# Design review of a minibinder against riboflavin biosynthesis protein ribD

The target was riboflavin biosynthesis protein ribD from Gammaproteobacteria.

Target sequence: MPEPHVNTIVLADAWEWLLALRHRHSCDAAITLTPTGEWHTAKPVAAEARELLDCLTPLASRPAWVVAQLGQSMDGRIATESGHSHYINGHESLVHLHRLRALVDAVVVGAGTASADNPQLTVRHVSGTHPTRVVLDPRGRIPNDLALLNTDSAPTLHIVGPVLGPEWQATTSLAHVERFVLPLNASGQFNPHDVITLLAGKGLPRVLIEGGGITVSQFIEAGAVDRLHLLVAPLLIGSGRPGLKMTPIETLESALRPPSRTFRCGDDTLFDLRLRDTTA

Starting binder sequence: MSPAEELRARYLASVRQLKDEGIPREVILANFEAYLPFYRLVAKNDGSDFDDDEFRAEVLRILE

The predicted pose of the binder on its target:
């Protein structure tokens, strides 16, 4: 006869607890948060549940944080030169992305990625609520037919620069879309800290930066990201478009060397890079 | 000079620039109204007093 294992914390229990922790709800999973921000249970824990708790408790336990996520090949590419980019990372990495979406208040995407991919930015592969969708559109040029503008499954913040063409409308007629103006720097881009300040002021202090690579790079270089979750597929593209692209450095003394942890993510490896110390 | 004072001065300079470029008055005003929430957050964070109507009046004066 099979033995019951009703006392073991399984993946579904861990995810339920992480959602409850993020939303400050009670939960039956018999997991507690220690004063130092670590998880604890008296029950046995399945291996995959332990990995999930180790990976995401440092984020879910905090009231405010910025995580960036980027999926790439082993040789650091996010697309071929022709722009083909789907299927670089596996299904488990997609599930991880949806877990991050479910734990944040807001998900941020750049105008280029929004236009090219037409993403929904919703939670579909795990249980959870949809984040507020944020599109960074300095020039006000994203297509009008994007899903994030036209579907009311979640609120959308459309962030634009101070100078728009004559066709720009001051007030959108779509109830789920709000437009804000932020200043641009000399390069015509938003200051990432201004974006985070705006979102915090809107009650959205937990933020996921999805990309693409240019947007993720800008936020990292500005010092606006607490953790990078880098998903590395066992794939060699050999050429194509780089993931991170920051200001060139002359020597490795200028390179970032963050504390890191690794987790399995199907055939992919998740690198959790701590870019800022947030232990306050 | 505080961060809010710096933002205000920079935004007013951009308003003059937009006017000189011939951008319609109503577009400039709509852009200002969408900018104002961010200015309020910065002013609140740095402890500055803010008066939306005073700021708006200065924008309107530039546009005259």

All structures and binding outcomes described here were computed, not measured.

## A34L

When introduced into the starting binder, A34L greatly improved predicted binding to the target. In helix 2, A34 had touched target V181 and shared a backbone hydrogen bond with it. Leucine kept both interactions and also reached target R179 and F180. The larger nonpolar side chain probably helped by covering more of this target strand. The mutant became the running best.

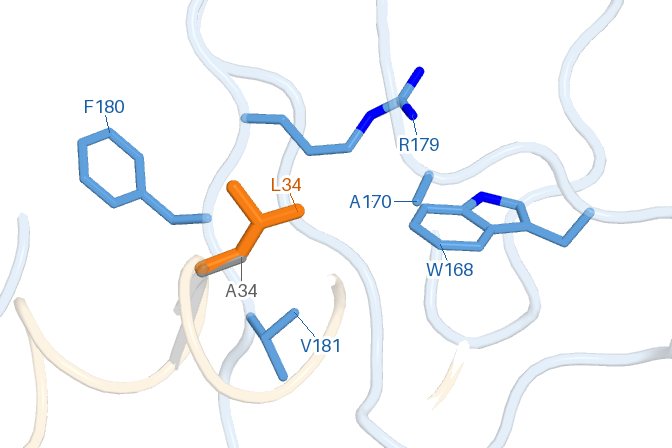
A34L, with the old side chain in gray, the new one in orange and target residues including R179, F180 and V181 in blue. Throughout, dashed lines are the polar contacts of just the one model drawn; only those that persist from model to model count as bonds in the text.

## N31A+E33P

In silico, the N31A+E33P mutant's affinity improved markedly over the running best. Alanine at position 31 in helix 2 gave up a hydrogen bond to the backbone of target G161 but stayed against P162 and V181, a nonpolar surface that may suit a methyl group better than an amide. Position 33 made no lasting target contact before or after.

Elsewhere, binder R10 gained a salt bridge with target D194, and binder Y11 and S14 met target P183. Binder L34, F38 and L41 lost touch with target F180, P183 and L198, respectively. Neither mutation could be credited alone, and both were carried forward.

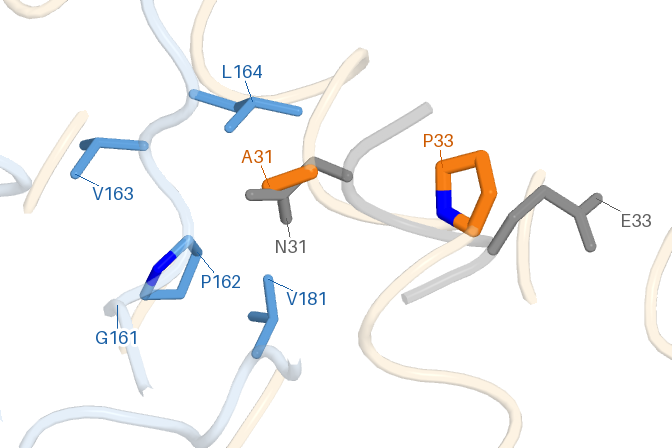
N31A+E33P, shown with target G161, P162, V163, L164 and V181.

## F38Y

In the model, F38Y rendered the binder less sticky toward the target. F38, in helix 2, had rested against target L182, D194, T197 and L198. Tyrosine kept these neighbors and added hydrogen bonds to the side chain and backbone of D194, so the contacts alone did not explain the decline. Stripping water from the hydroxyl may have cost more than the bonds returned. F38 was retained.

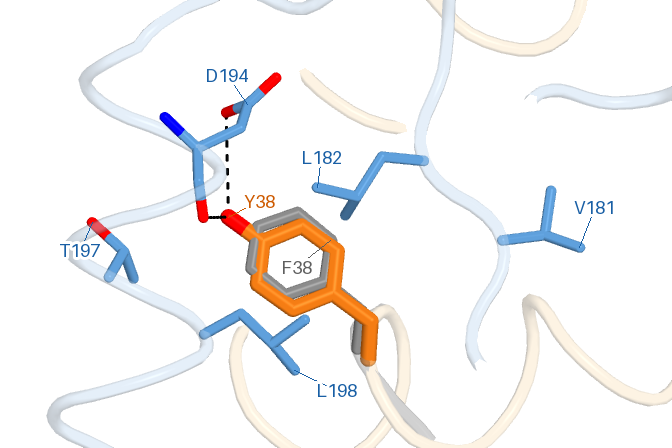
F38Y among target V181, L182, D194, T197 and L198.

## S14V+E21N

It would seem that S14V+E21N left predicted affinity far lower. In helix 1, S14 had touched target P183 and L184 and hydrogen-bonded to the L184 backbone, while E21 had formed a salt bridge with target R139. The mutant could not be placed reliably on the target, so its contacts were unknown. Valine lacks the hydroxyl and asparagine lacks the charge, and either loss could have mattered. Both mutations were dropped.

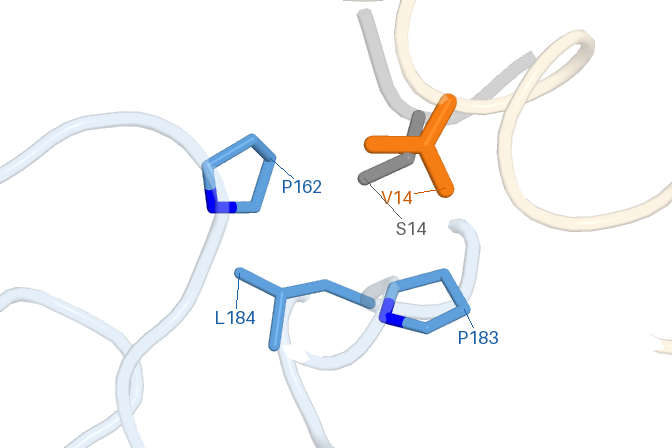
S14V beside target P162, P183 and L184.

## P3K+L60E

P3K+L60E was predicted to be a major setback. Neither position 3 in helix 1 nor position 60 in helix 3 held a steady target contact before or after, yet the binder settled into a different pose. Direct contacts offered no explanation, although an effect on the binder's fold or charge distribution was possible. The running best was unchanged.

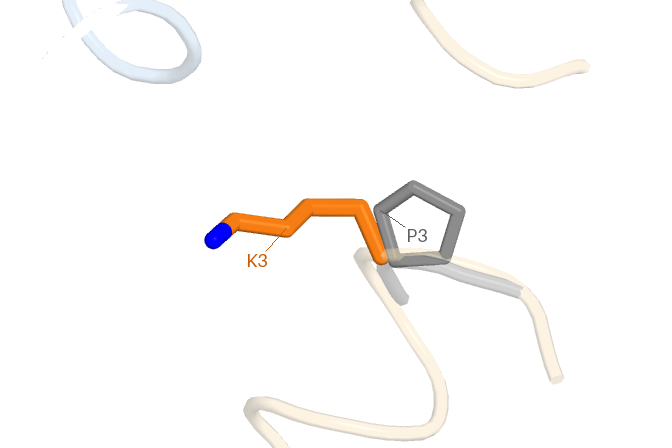
P3K, with the old binder laid onto the new pose and no target residue near enough to draw.

## E21L

As a result of E21L, a great deal of predicted affinity was lost. The salt bridge from helix 1 to target R139 disappeared, and leucine found no steady partner. A new contact between binder A30 and target L164 did not compensate. As a single mutation, this was the clearest suggestion that a negative charge opposite R139 mattered, and E21 stayed.

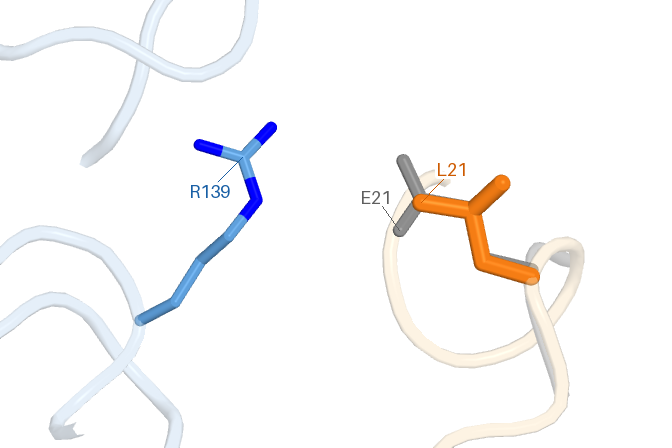
E21L, shown with target R139.

## Y11Q+Y35E

When introduced into the running best, Y11Q+Y35E severely impaired predicted binding. Y11 in helix 1 had lain against target P162 and P183, and Y35 in helix 2 against target V181 and P183. No dependable bound arrangement emerged for the mutant. An amide and a carboxylate were probably poor substitutes for aromatic rings over this nonpolar patch, though their effects could not be separated. Neither was kept.

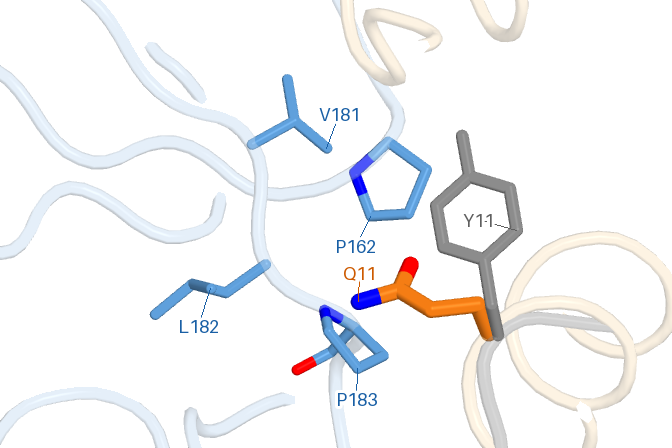
Y11Q, with the mutant laid onto the earlier design's pose, near target P162, V181, L182 and P183.

## A31R+F38L

In silico, the A31R+F38L mutant's affinity declined steeply relative to the running best, and its position on the target was uncertain. Both mutations lay in helix 2. Arginine may have been too large and polar for the place A31 had occupied against target P162 and V181. Leucine may have covered less of target L182, D194, T197 and L198 than the F38 ring had. The pair was discarded.

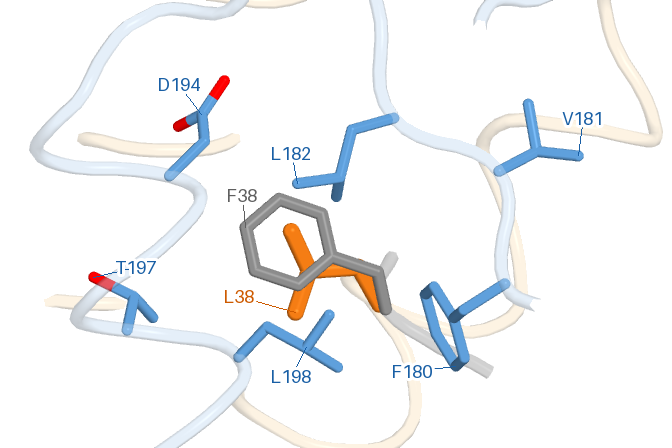
F38L, shown with target F180, V181, L182, D194, T197 and L198.

## S14N+L18A

As modelled, S14N+L18A made the binder much less sticky toward the target. In helix 1, N14 preserved the hydrogen bond to the target L184 backbone, but leaned on P162 instead of P183 and L184. Binder L18 had covered target P162 and V163, whereas alanine only grazed V163.

Binder Q17 also lost target A186, and binder V27 lost both its contact with target V163 and its backbone hydrogen bond with L164. New contacts from binder R10 to target P183 and binder L34 to target F180 were not enough. The likely cause was a looser fit along the target's loops, and neither mutation was adopted.

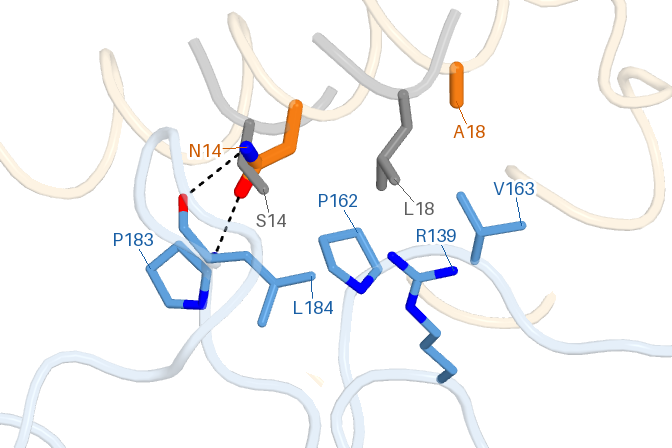
S14N+L18A near target R139, P162, V163, P183 and L184.

## V27S+Y35F

It would seem that V27S+Y35F left predicted affinity higher. In helix 2, S27 kept the backbone hydrogen bond with target L164 but shed valine's nonpolar contacts with V163 and L164. Binder I23 and A30, respectively, came into contact with those residues. F35 touched target V181 and P183 just as tyrosine had, suggesting that the hydroxyl was dispensable. The gain may have come from a resettled fit along the loop, a less polar ring, or both. This mutant became the running best.

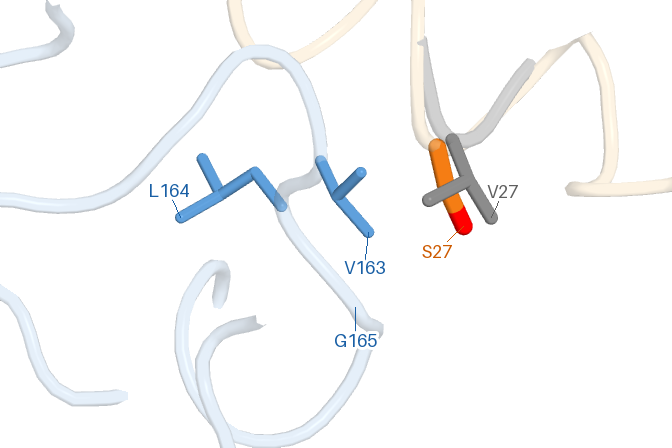
V27S beside target V163, L164 and G165.

## L7Y

By prediction, L7Y was a serious setback. In helix 1, L7 had rested on target P183, while tyrosine instead touched and hydrogen-bonded to target D194. Binder R10 picked up P183, but binder Y11, S14 and A31 no longer nestled against target P183, L184 and V181, respectively. The bulkier ring apparently gained its hydrogen bond at the expense of the surrounding fit. L7 was retained.

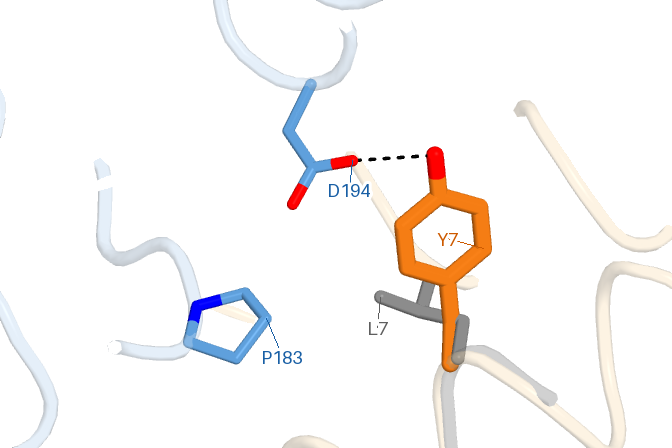
L7Y, shown with target P183 and D194.

## R10D+F38L

As a result of R10D+F38L, modelled affinity toward the target fell. Reversing the charge at position 10 in helix 1 removed the salt bridge with target D194 and left aspartate against P183. In helix 2, L38 merely brushed target V181 and L182, no longer reaching D194, T197 or L198.

Binder Y11 and S14 lost target P183, and S14 no longer lay against target L184, touching P162 instead. Binder Q17 gained a hydrogen bond to the target A186 backbone, and binder L18 met target R139. Either the broken charge pair or the missing ring could have caused the decline, and neither mutation was kept.

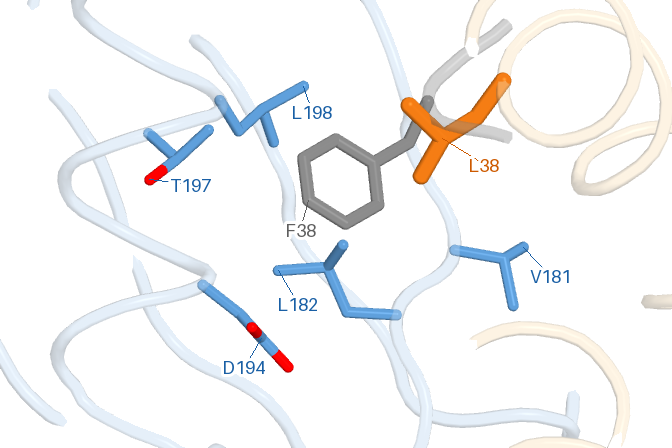
F38L near target V181, L182, D194, T197 and L198.

## R10K+Y11K

When introduced into the running best, R10K+Y11K greatly impaired computed binding. The binder took a different pose, in which K10 only skimmed target Q169 and K11 only skimmed target F180. Helix 1 thus lost the R10 salt bridge to target D194 and the Y11 contacts with target P162 and P183. Lysine preserved the charge at position 10, so replacing the ring at 11 was the more drastic chemical change, but no mutant isolated it. Both were set aside.

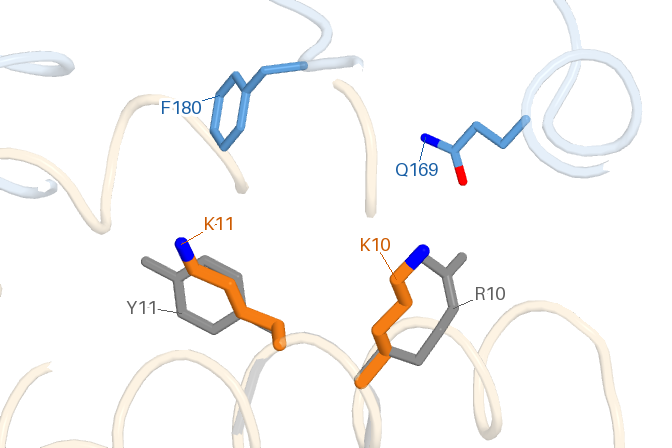
R10K+Y11K, with the old binder laid onto the new pose, near target Q169 and F180.

## F35W

In silico, the F35W mutant's affinity declined relative to the running best. Tryptophan in helix 2 touched target V181 and P183, as phenylalanine had, so the contacts did not account for the result. The larger indole may have fitted less comfortably in a space that accepted a six-membered ring. F35 was retained.

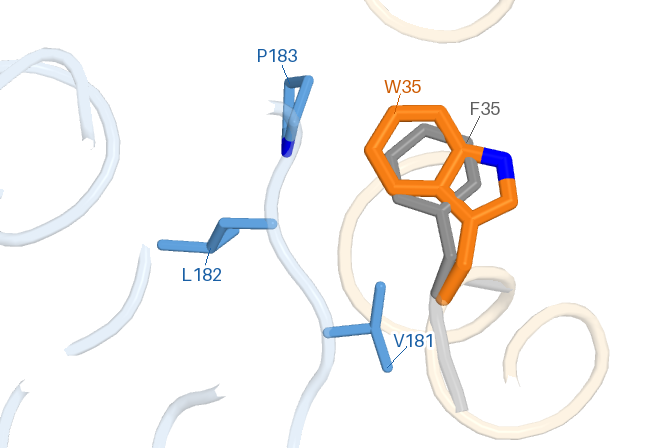
F35W beside target V181, L182 and P183.

## The final design and the target's preferences

The best design overall was V27S+N31A+E33P+A34L+Y35F. It was predicted to bind far better than the starting binder, and its interface was modelled with confidence.

Final binder sequence: MSPAEELRARYLASVRQLKDEGIPRESILAAFPLFLPFYRLVAKNDGSDFDDDEFRAEVLRILE

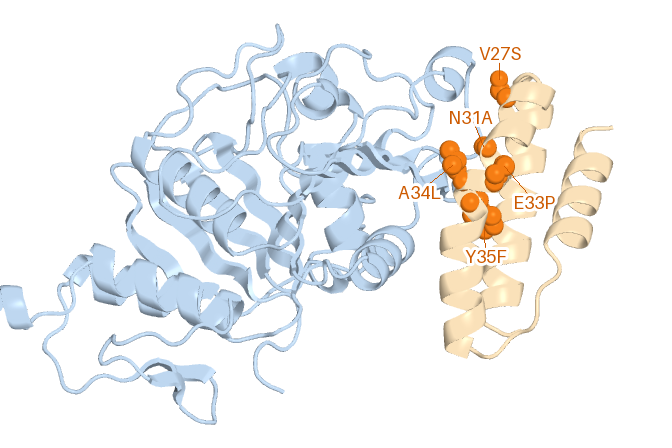
The whole final complex, with the target in pale blue, the binder in pale orange and side chains that differ from the start as orange spheres.

The predictions favored nonpolar coverage of the target's P162–L164 loop and R179–P183 stretch. On binder helix 2, this meant a small residue at 31, leucine at 34 and phenylalanine at 35, with another phenylalanine at 38 reaching the target helix at D194, T197 and L198. On helix 1, it meant leucines at 7 and 18 and an aromatic ring at 11.

Around that core, the favored design paired binder E21 with target R139 and binder R10 with target D194. A serine at binder position 14 hydrogen-bonded to the target L184 backbone, and the binder backbone at 27 and 34 bonded to that of target L164 and V181.

The predictions disfavored removing the negative charge at binder position 21, adding bulk at 7 or 35, and adding a hydroxyl at 38. On the less direct evidence of paired mutations, they also argued against replacing R10 or S14, shortening L18, putting arginine at 31, or giving up the rings at 11, 35 and 38. Overall, they favored keeping a close nonpolar fit and the existing salt bridges over adding hydrogen bonds to target D194.